# Antibody Fv design against a thioredoxin family protein from Gammaproteobacteria

Target sequence: AGQPVLLDWYADWCISCKVIEHEVLNAAQVQPQLAAFKLLRFDISASNAEQRSLLDRYQLFGPPALLFFAANGSEITADRVIGEINAGEFAQILTRVRGKLGL

Starting Fv, numbered sequentially along each chain: VH: DVQLQESGPSLVKPSQTLSLTCSVTGDSITENIRSWIRKFPGNRLEYMGYVYNRGQNNYNPSLKSRISITRDTSKNQYYLDLNSVTTEDTATYYCANGMMTYWGQGTLVTVSA VL: DIVLTQSPATLSVTPGNSVSLSCRASQSYGVGRHWYQQKSHESPRLLIKFVDTLNSGIPSRFSGSGSGTDFTLSINSVETEDFGMYFCQQTPNFIATFGGGTKLEIK

Structure prediction before any mutation:
């Protein structure tokens, strides 16, 4: 709705997803920067055909993944986060994405 | 029309660094992750790792201390460096695109004194 | 560590007959079950992605199925060009894991 989006691809069985939530998304150097984004989660825990079709459409192997969208709905594909990442690295990505979006 | 091609030496001595290049045409290496896979004698496949934008890398834990995957977007190439090789690293090495729908032809690297 | 066990290791079949290749995962999580074919002196070719989605350009005689830890690649009416190695792959982690392969050979 006119706000940039951070889309979080998640599953309950995904250990790396839980590490990212606790050690990266909640980190002090990350949390203030997330305020610029609407945070959405795509829960694929059931692994059903619809969820597999969405992964195929976005060309993702599975969780964990963090995708950025501009306010107009277009994805900033150059800055996807796929797999594990630490808080310092993610903070740098957030700075870069906010710069691209004028935030 | 996406094509990937591996290049590099076919023979490497033990304890040295194995270095390979993947040259990509018909696709930009910034569009998705870029992978290295190897096939050992006996038909066992091992995913080695990937490189992605802005240095986002992920490596098979079994190789983590020895492997580096890097890229040069101006040449549309990415690279494998495997340090401290032994004869157990003899394999055919492949590069592949993000969803592994396109693979290079493979290059056999023999590690031998 | 996730282990993918493929069975049988070798499957002999007369062209025209149908076969099924099995892949069993040691853990039952993930959405990424993929199947590859590798013929002699060729690179692997993706056949089936995400359990049951046929990759573009792959003949409809190939199909995939399964859930949980048990996944199957089926080939209806095997043709002579189908002989070779078949590998399953799991991608629930950021590092892909391959099965040990099944060799499909002429009976």
């Amino acid at each position: 709705a006119g706000q940039p989006v951070l889309l979080d691809w998640y599953a309950d069985w995904c250990i790396s997803c839980k590490v990212i939530e606790h050690e990266v998304l909640n980190a002090a150097q990350v949390q203030p920067q997330l305020a610029a984004f609407k945070l959405l989660r795509f829960d694929i825990s059931a692994s059903n055909a619809e969820q597999r079709s969405l992964l195929d459409r976005y060309q993702l192997f599975g969780p964990p993944a963090l995708l950025f969208f501009a306010a107009n709905g277009s994805e900033i594909t150059a800055d996807r986060v796929i797999g594990e990442i630490n808080a310092g690295e993610f903070a740098q990505i957030l700075t870069r994405v906010r710069g691209k979006l004028g935030l | 029309d996406v094509q990937l091609q591996e290049s590099g030496p076919s023979l490497v001595k033990p304890s040295q660094t194995l270095s390979l290049t993947c040259s990509v045409t018909g696709d930009s290496i910034t569009e998705n992750i870029r992978s290295w896979i190897r096939k050992f004698p006996g038909n066992r496949l091992e995913y080695m790792g990937y490189v992605y934008n802005r240095g986002q890398n992920n490596y098979n834990p079994s190789l983590k201390s020895r492997i580096s995957i890097t890229r040069d977007t101006s040449k549309n190439q990415y690279y494998l460096d495997l340090n401290s090789v032994t004869t157990e690293d003899t394999a055919t090495y492949y590069c592949a695109n993000g969803m592994m729908t396109y693979w290079g032809q493979g290059t056999l690297v023999t590690v031998s004194a | 560590d996730i282990v993918l066990t493929q069975s049988p290791a070798t499957l002999s079949v007369t062209p025209g007959n149908s076969v099924s290749l099995s892949c069993r995962a040691s853990q039952s999580y993930g959405v990424g079950r993929h199947w590859y074919q590798q013929k002699s002196h060729e690179s692997p070719r993706l056949l089936i992605k995400f359990v049951d989605t046929l990759n573009s350009g792959i003949p409809s005689r190939f199909s995939g199925s399964g859930s949980g830890t048990d996944f199957t690649l089926s080939i209806n009416s095997v043709e002579t060009e189908d002989f070779g190695m078949y590998f399953c792959q799991q991608t629930p982690n950021f590092i892909a894991t391959f099965g040990g392969g099944t060799k499909l050979e002429i009976k």

All structures and binding outcomes here are computed predictions, not measurements.

## Trial 1: VH N32D and VL F50V

The starting Fv is the first template, or running best. VH N32 grazes target Q59, while VL F50 in CDR-L2 rests against target R52, L55 and D56, its backbone hydrogen-bonding to R52. The predicted interface after both replacements is far less stable. No reliable binding arrangement emerges, and either the added charge or the lost ring could be responsible.

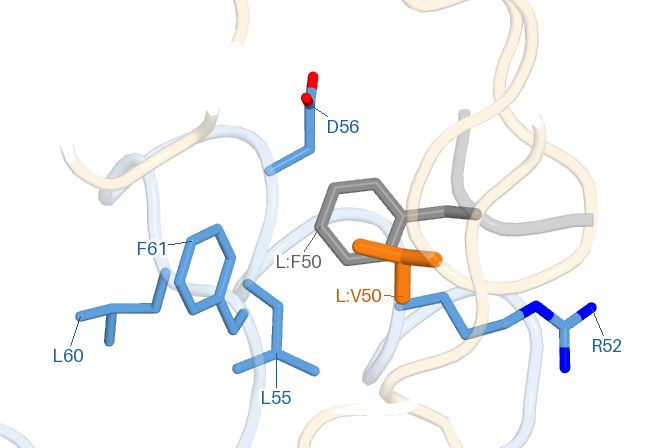
VL F50V near target R52, L55 and D56, with the old side chain gray, the new one orange and target residues blue. Each close-up shows one of several predicted models, with close polar atoms joined by dashes; the text counts only contacts that most of the models share.

## Trial 2: VL F50G

This replacement alone removes the ring lying against target R52, L55 and D56. Honestly, the mutant looks like a large step backward in predicted binding. Its placement is uncertain, suggesting that the ring's cover of this helix helps anchor the Fv.

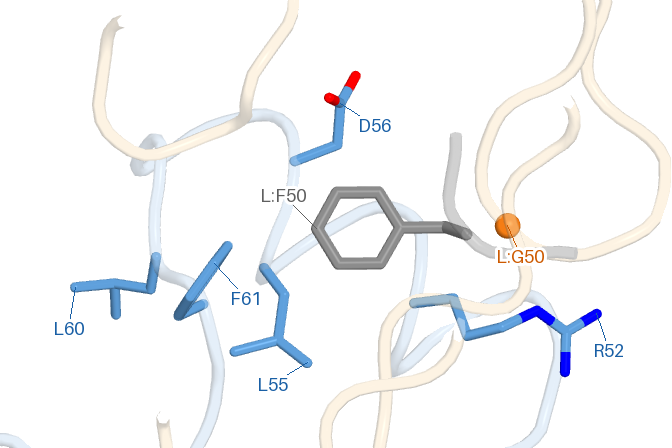
VL F50G near target R52, L55 and D56.

## Trial 3: VH M100Q and VL V31A

VH M100 touches target F61, and VL V31 meets target S47, R52 and L55. The pair is predicted to be strongly unfavorable for binding. No dependable complex forms. Both replacements give up nonpolar surface, a likely cost that cannot be divided between them.

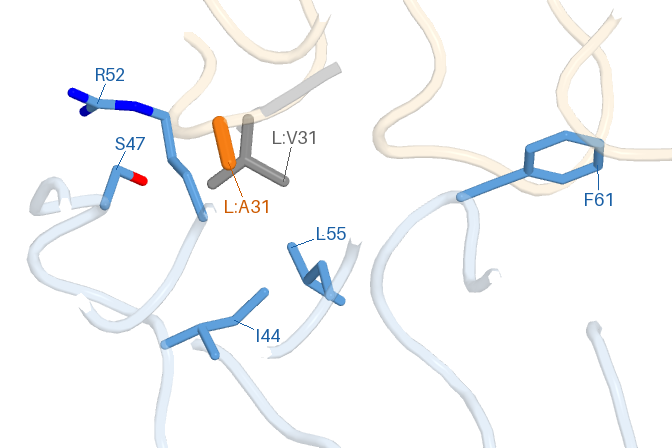
VL V31A near target S47, R52 and L55.

## Trial 4: VH N53Q and VL G32A

VH N53 hydrogen-bonds to the backbone of target A78, while VL G32 has no steady contact. The modelled interface is much less stable afterward, with no trustworthy geometry. The longer amide may overshoot its partner, or alanine may strain CDR-L1.

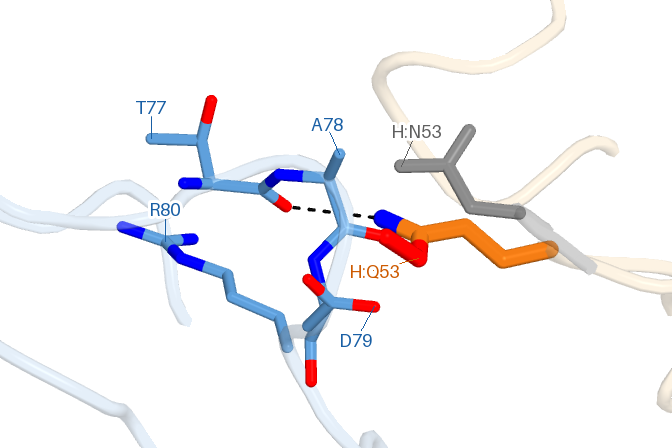
VH N53Q near target T77, A78, D79 and R80.

## Trial 5: VH N32Y

Tyrosine replaces the small CDR-H1 amide that brushes target Q59. The mutant looks like a major setback in predicted binding, and cannot be placed with confidence. So light a contact hardly explains this, though asparagine may support the loop's shape.

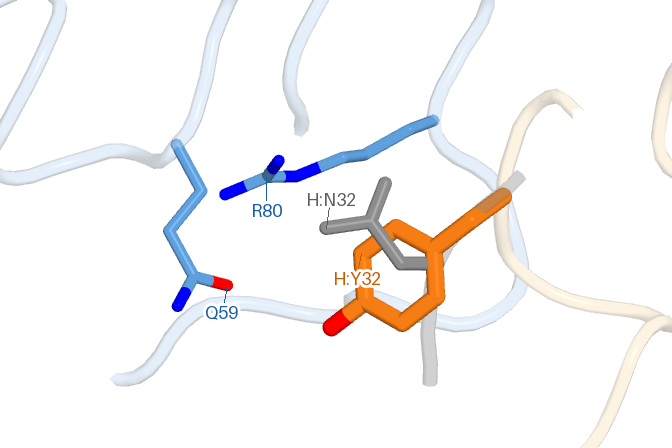
VH N32Y near target Q59 and R80.

## Trial 6: VH G55F

VH G55 in CDR-H2 has no lasting target contact. Phenylalanine is predicted to be favorable for binding, and this design becomes the template. The ring settles against target E89, Q92 and I93, probably burying unused helix surface. VH Q56 also reaches target V81, although VH N53 loses its bond to target A78 and VH R54 leaves target R96.

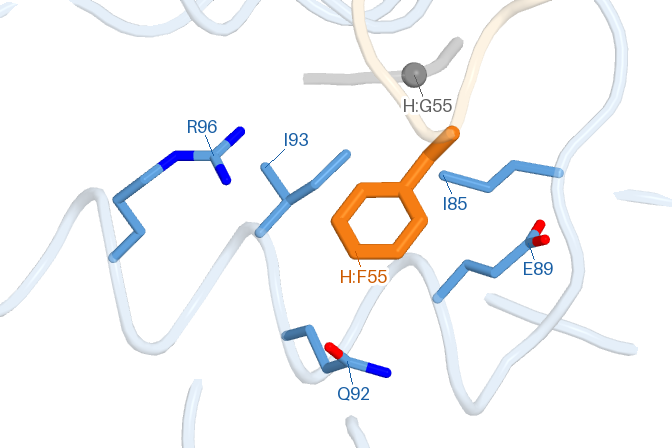
VH G55F near target E89, Q92 and I93.

## Trial 7: VL T91A

VL T91 in CDR-L3 lies against target F61. The predicted interface with alanine is about as stable as before, so the template stays. Alanine keeps the contact, suggesting that the threonine hydroxyl adds little.

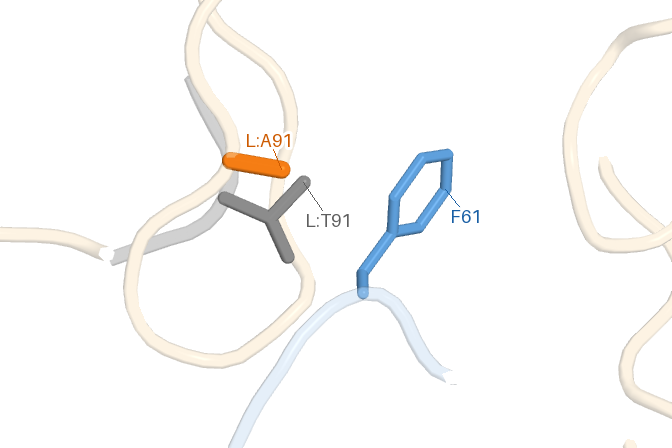
VL T91A near target F61.

## Trial 8: VH N32D and VL T53S

In this template, VH N32 hydrogen-bonds to the backbone of target Q59, and VL T53 skims target D56. The mutant looks like a long step backward in predicted binding, with no convincing arrangement. Aspartate cannot donate the amide's hydrogen bond, which fits the earlier losses at VH 32, but VL T53S may contribute.

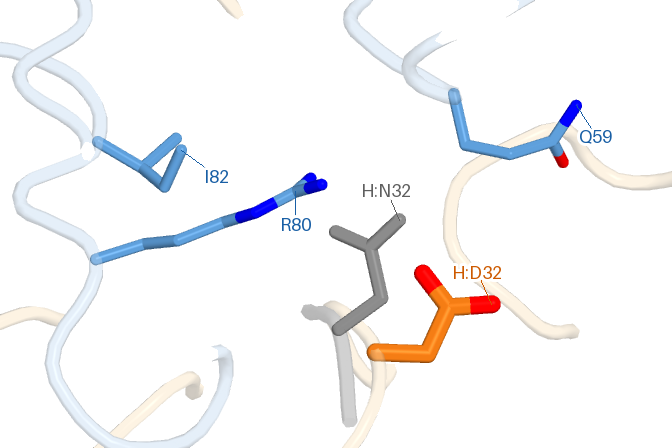
VH N32D near target Q59, R80 and I82.

## Trial 9: VH M99L and VL F94W

VH M99 covers target Q59, L60 and F61, while VL F94 touches target G83 and E84. The pair is favorable for predicted binding and enters the template.

Leucine keeps methionine's partners. Tryptophan spans target L60, F61, G62, I82 and G83, hydrogen-bonding to the backbone of G62 and P64. VH Q56 gains a bond to the target R80 backbone, and VL N93 to target S16. The broad indole with its NH donor plausibly suits these loops, though neither replacement is tested alone.

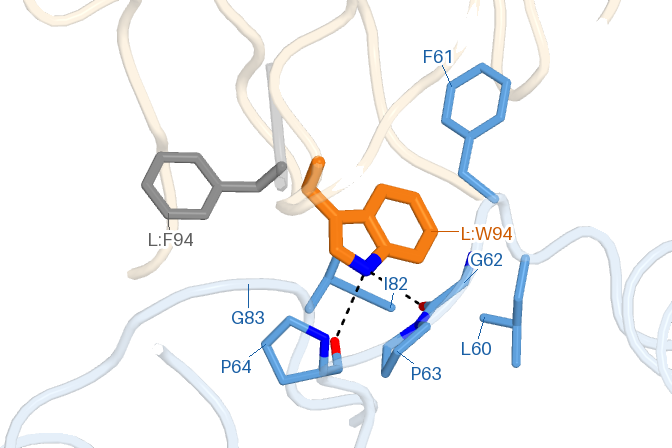
VL F94W near target F61, G62, P64 and I82.

## Trial 10: VL F50M and VL D52Q

VL F50 lies along the target's R52 helix, and VL D52 forms a salt bridge with R52. The computed interface is far less stable after these replacements. No credible placement remains, perhaps because ring packing and charge pairing disappear together.

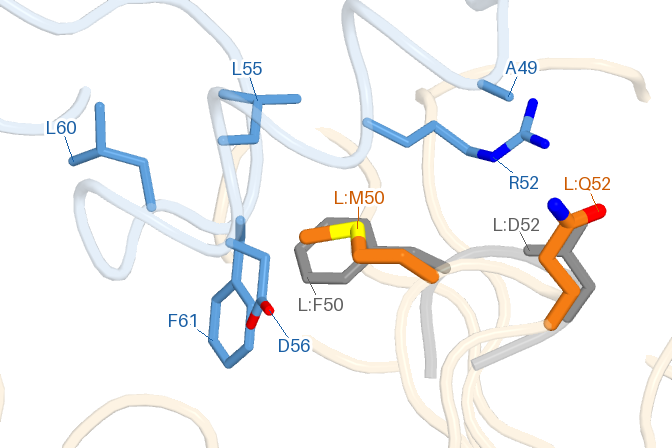
VL F50M and VL D52Q near target R52, L55 and D56.

## Trial 11: VH E31N and VH Q56S

VH E31 has no steady contact. VH Q56 hydrogen-bonds to the backbone of target R80 and I82 and touches V81 and I85. The mutant looks like an improvement in predicted binding and becomes the template.

Serine keeps those bonds and contacts target V81 and I82, while VH N31 just reaches target T77. VH N53 gains bonds to the target A78 and R80 backbone, and VH R54 no longer crowds the like-charged target R96. However, VH N32 and VH Y52 lose their bonds to target Q59 and R80, respectively. The smaller serine may let CDR-H2 seat better, but removing glutamate's charge could also matter.

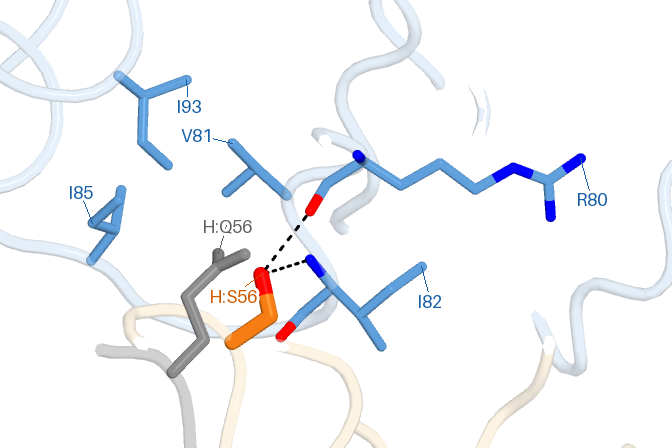
VH Q56S near target R80, V81 and I82.

## Trial 12: VH Y52D and VL F50H

VH Y52 rests on target T77, R80 and I82, bonding to the T77 backbone. VL F50 now touches target F61 as well as the helix. The pair is predicted to be highly unfavorable for binding.

Histidine retains phenylalanine's contacts and adds a bond to the target L60 backbone. Aspartate loses all steady contact, and VH N53 and VH S56 release target R80. Losing tyrosine therefore seems the likelier cause, without clearing histidine.

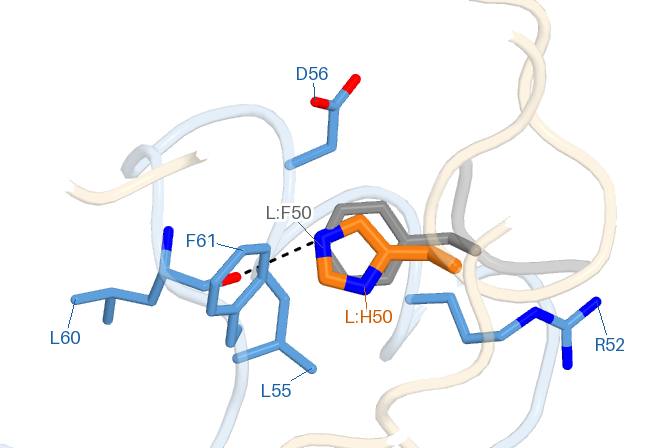
VL F50H near target R52, L55, L60 and F61.

## Trial 13: VH R54E and VL T53M

VH R54 grazes target Q92, and VL T53 grazes target D56. The modelled interface is about as stable as before, leaving the template unchanged. Glutamate forms a salt bridge with target R96, and methionine leans on target D56. These contacts may be too exposed to add much.

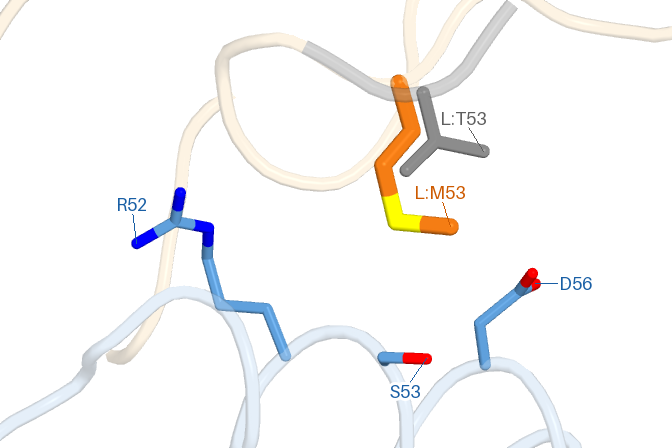
VL T53M near target R52, S53 and D56.

## Trial 14: VH R54E and VL R33V

The charge reversal beside target Q92 now accompanies a replacement at VL R33, which has no steady contact. Honestly, the prediction looks like a wash, and neither is kept. Valine makes no lasting contact either. The bridge to target R96 recurs, its benefit perhaps offset by displacing water from the charges.

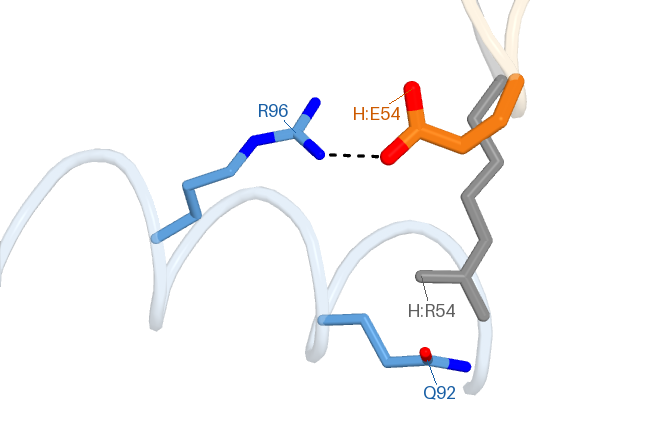
VH R54E near target Q92 and R96.

## Trial 15: VL F50D and VL W94Y

VL F50 covers target R52, L55, D56 and F61, and VL W94 bridges the target's G62 and I82 loops. The pair is unfavorable for predicted binding.

Aspartate touches only target R52. Tyrosine still spans both loops and bonds to the target F61 and G62 backbone. VH N32 and VH I33 gain contact with target F61, but VH M100 loses it, and VH L99 leaves target Q59 and L60. Thinner nonpolar packing probably costs more than the new contacts return.

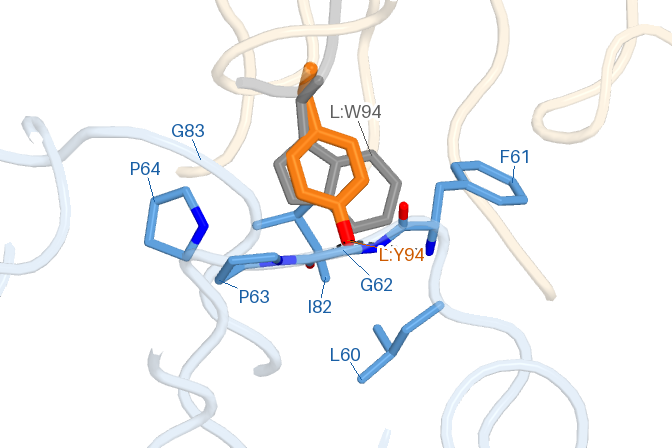
VL W94Y near target F61, G62, P63, P64 and I82.

## Trial 16: VH Y50I and VL V31L

VH Y50 lies against target I82 and hydrogen-bonds to its backbone. VL V31 nestles among target W13, I44, S47 and L55. The predicted interface is much less stable after both replacements.

Isoleucine cannot make that bond and hardly reaches target I82, while leucine loses target W13. VH N58 picks up a bond to target I82, but VL H34 leaves target F61 and VL N93 leaves target S16. Poorer fit at either position could explain the loss.

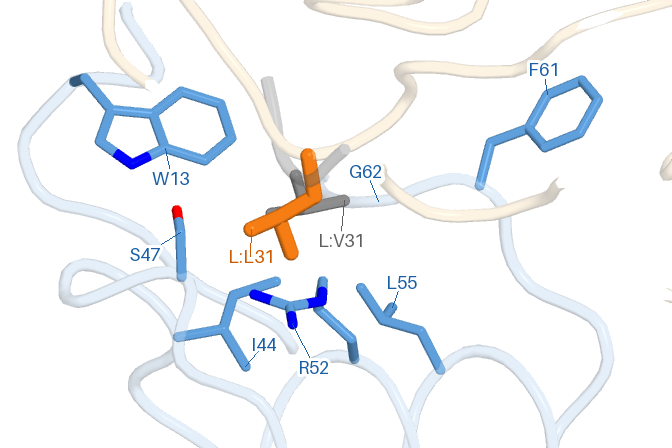
VL V31L near target W13, I44, S47 and L55.

## Final design and target preferences

The best design is the template from trial 11, carrying VH E31N, G55F, Q56S and M99L with VL F94W. Its interface is confidently modelled, and its predicted binding is far better than the starting Fv's.

Final sequence: VH: DVQLQESGPSLVKPSQTLSLTCSVTGDSITNNIRSWIRKFPGNRLEYMGYVYNRFSNNYNPSLKSRISITRDTSKNQYYLDLNSVTTEDTATYYCANGLMTYWGQGTLVTVSA VL: DIVLTQSPATLSVTPGNSVSLSCRASQSYGVGRHWYQQKSHESPRLLIKFVDTLNSGIPSRFSGSGSGTDFTLSINSVETEDFGMYFCQQTPNWIATFGGGTKLEIK

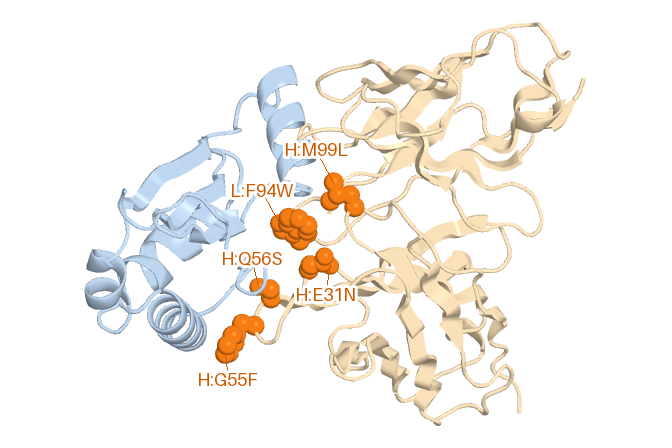
The final complex, with the target pale blue, the binder pale orange and side chains that differ from the start as orange spheres.

The predictions favor largely nonpolar cover around target F61, supplied by VH L99, VH M100, VL F50 and VL W94, whose indole also bonds to loop backbone. On the target's R52 helix, they favor phenylalanine at VL 50, flanked by compact VL V31 and by VL D52 and VL K49, which pair with target R52 and D56.

Along target T77 to I82, they favor backbone hydrogen bonds from tyrosines at VH 50 and 52 and short polar side chains at VH 53 and 56. An aromatic ring at VH 55 suits target E89, Q92 and I93.

They argue against stripping the ring from VL 50 or putting tyrosine, and probably aspartate, at VH 32. Most other cautions rest on paired replacements. VL 91 tolerates alanine, and a salt bridge to target R96 brings no evident predicted gain.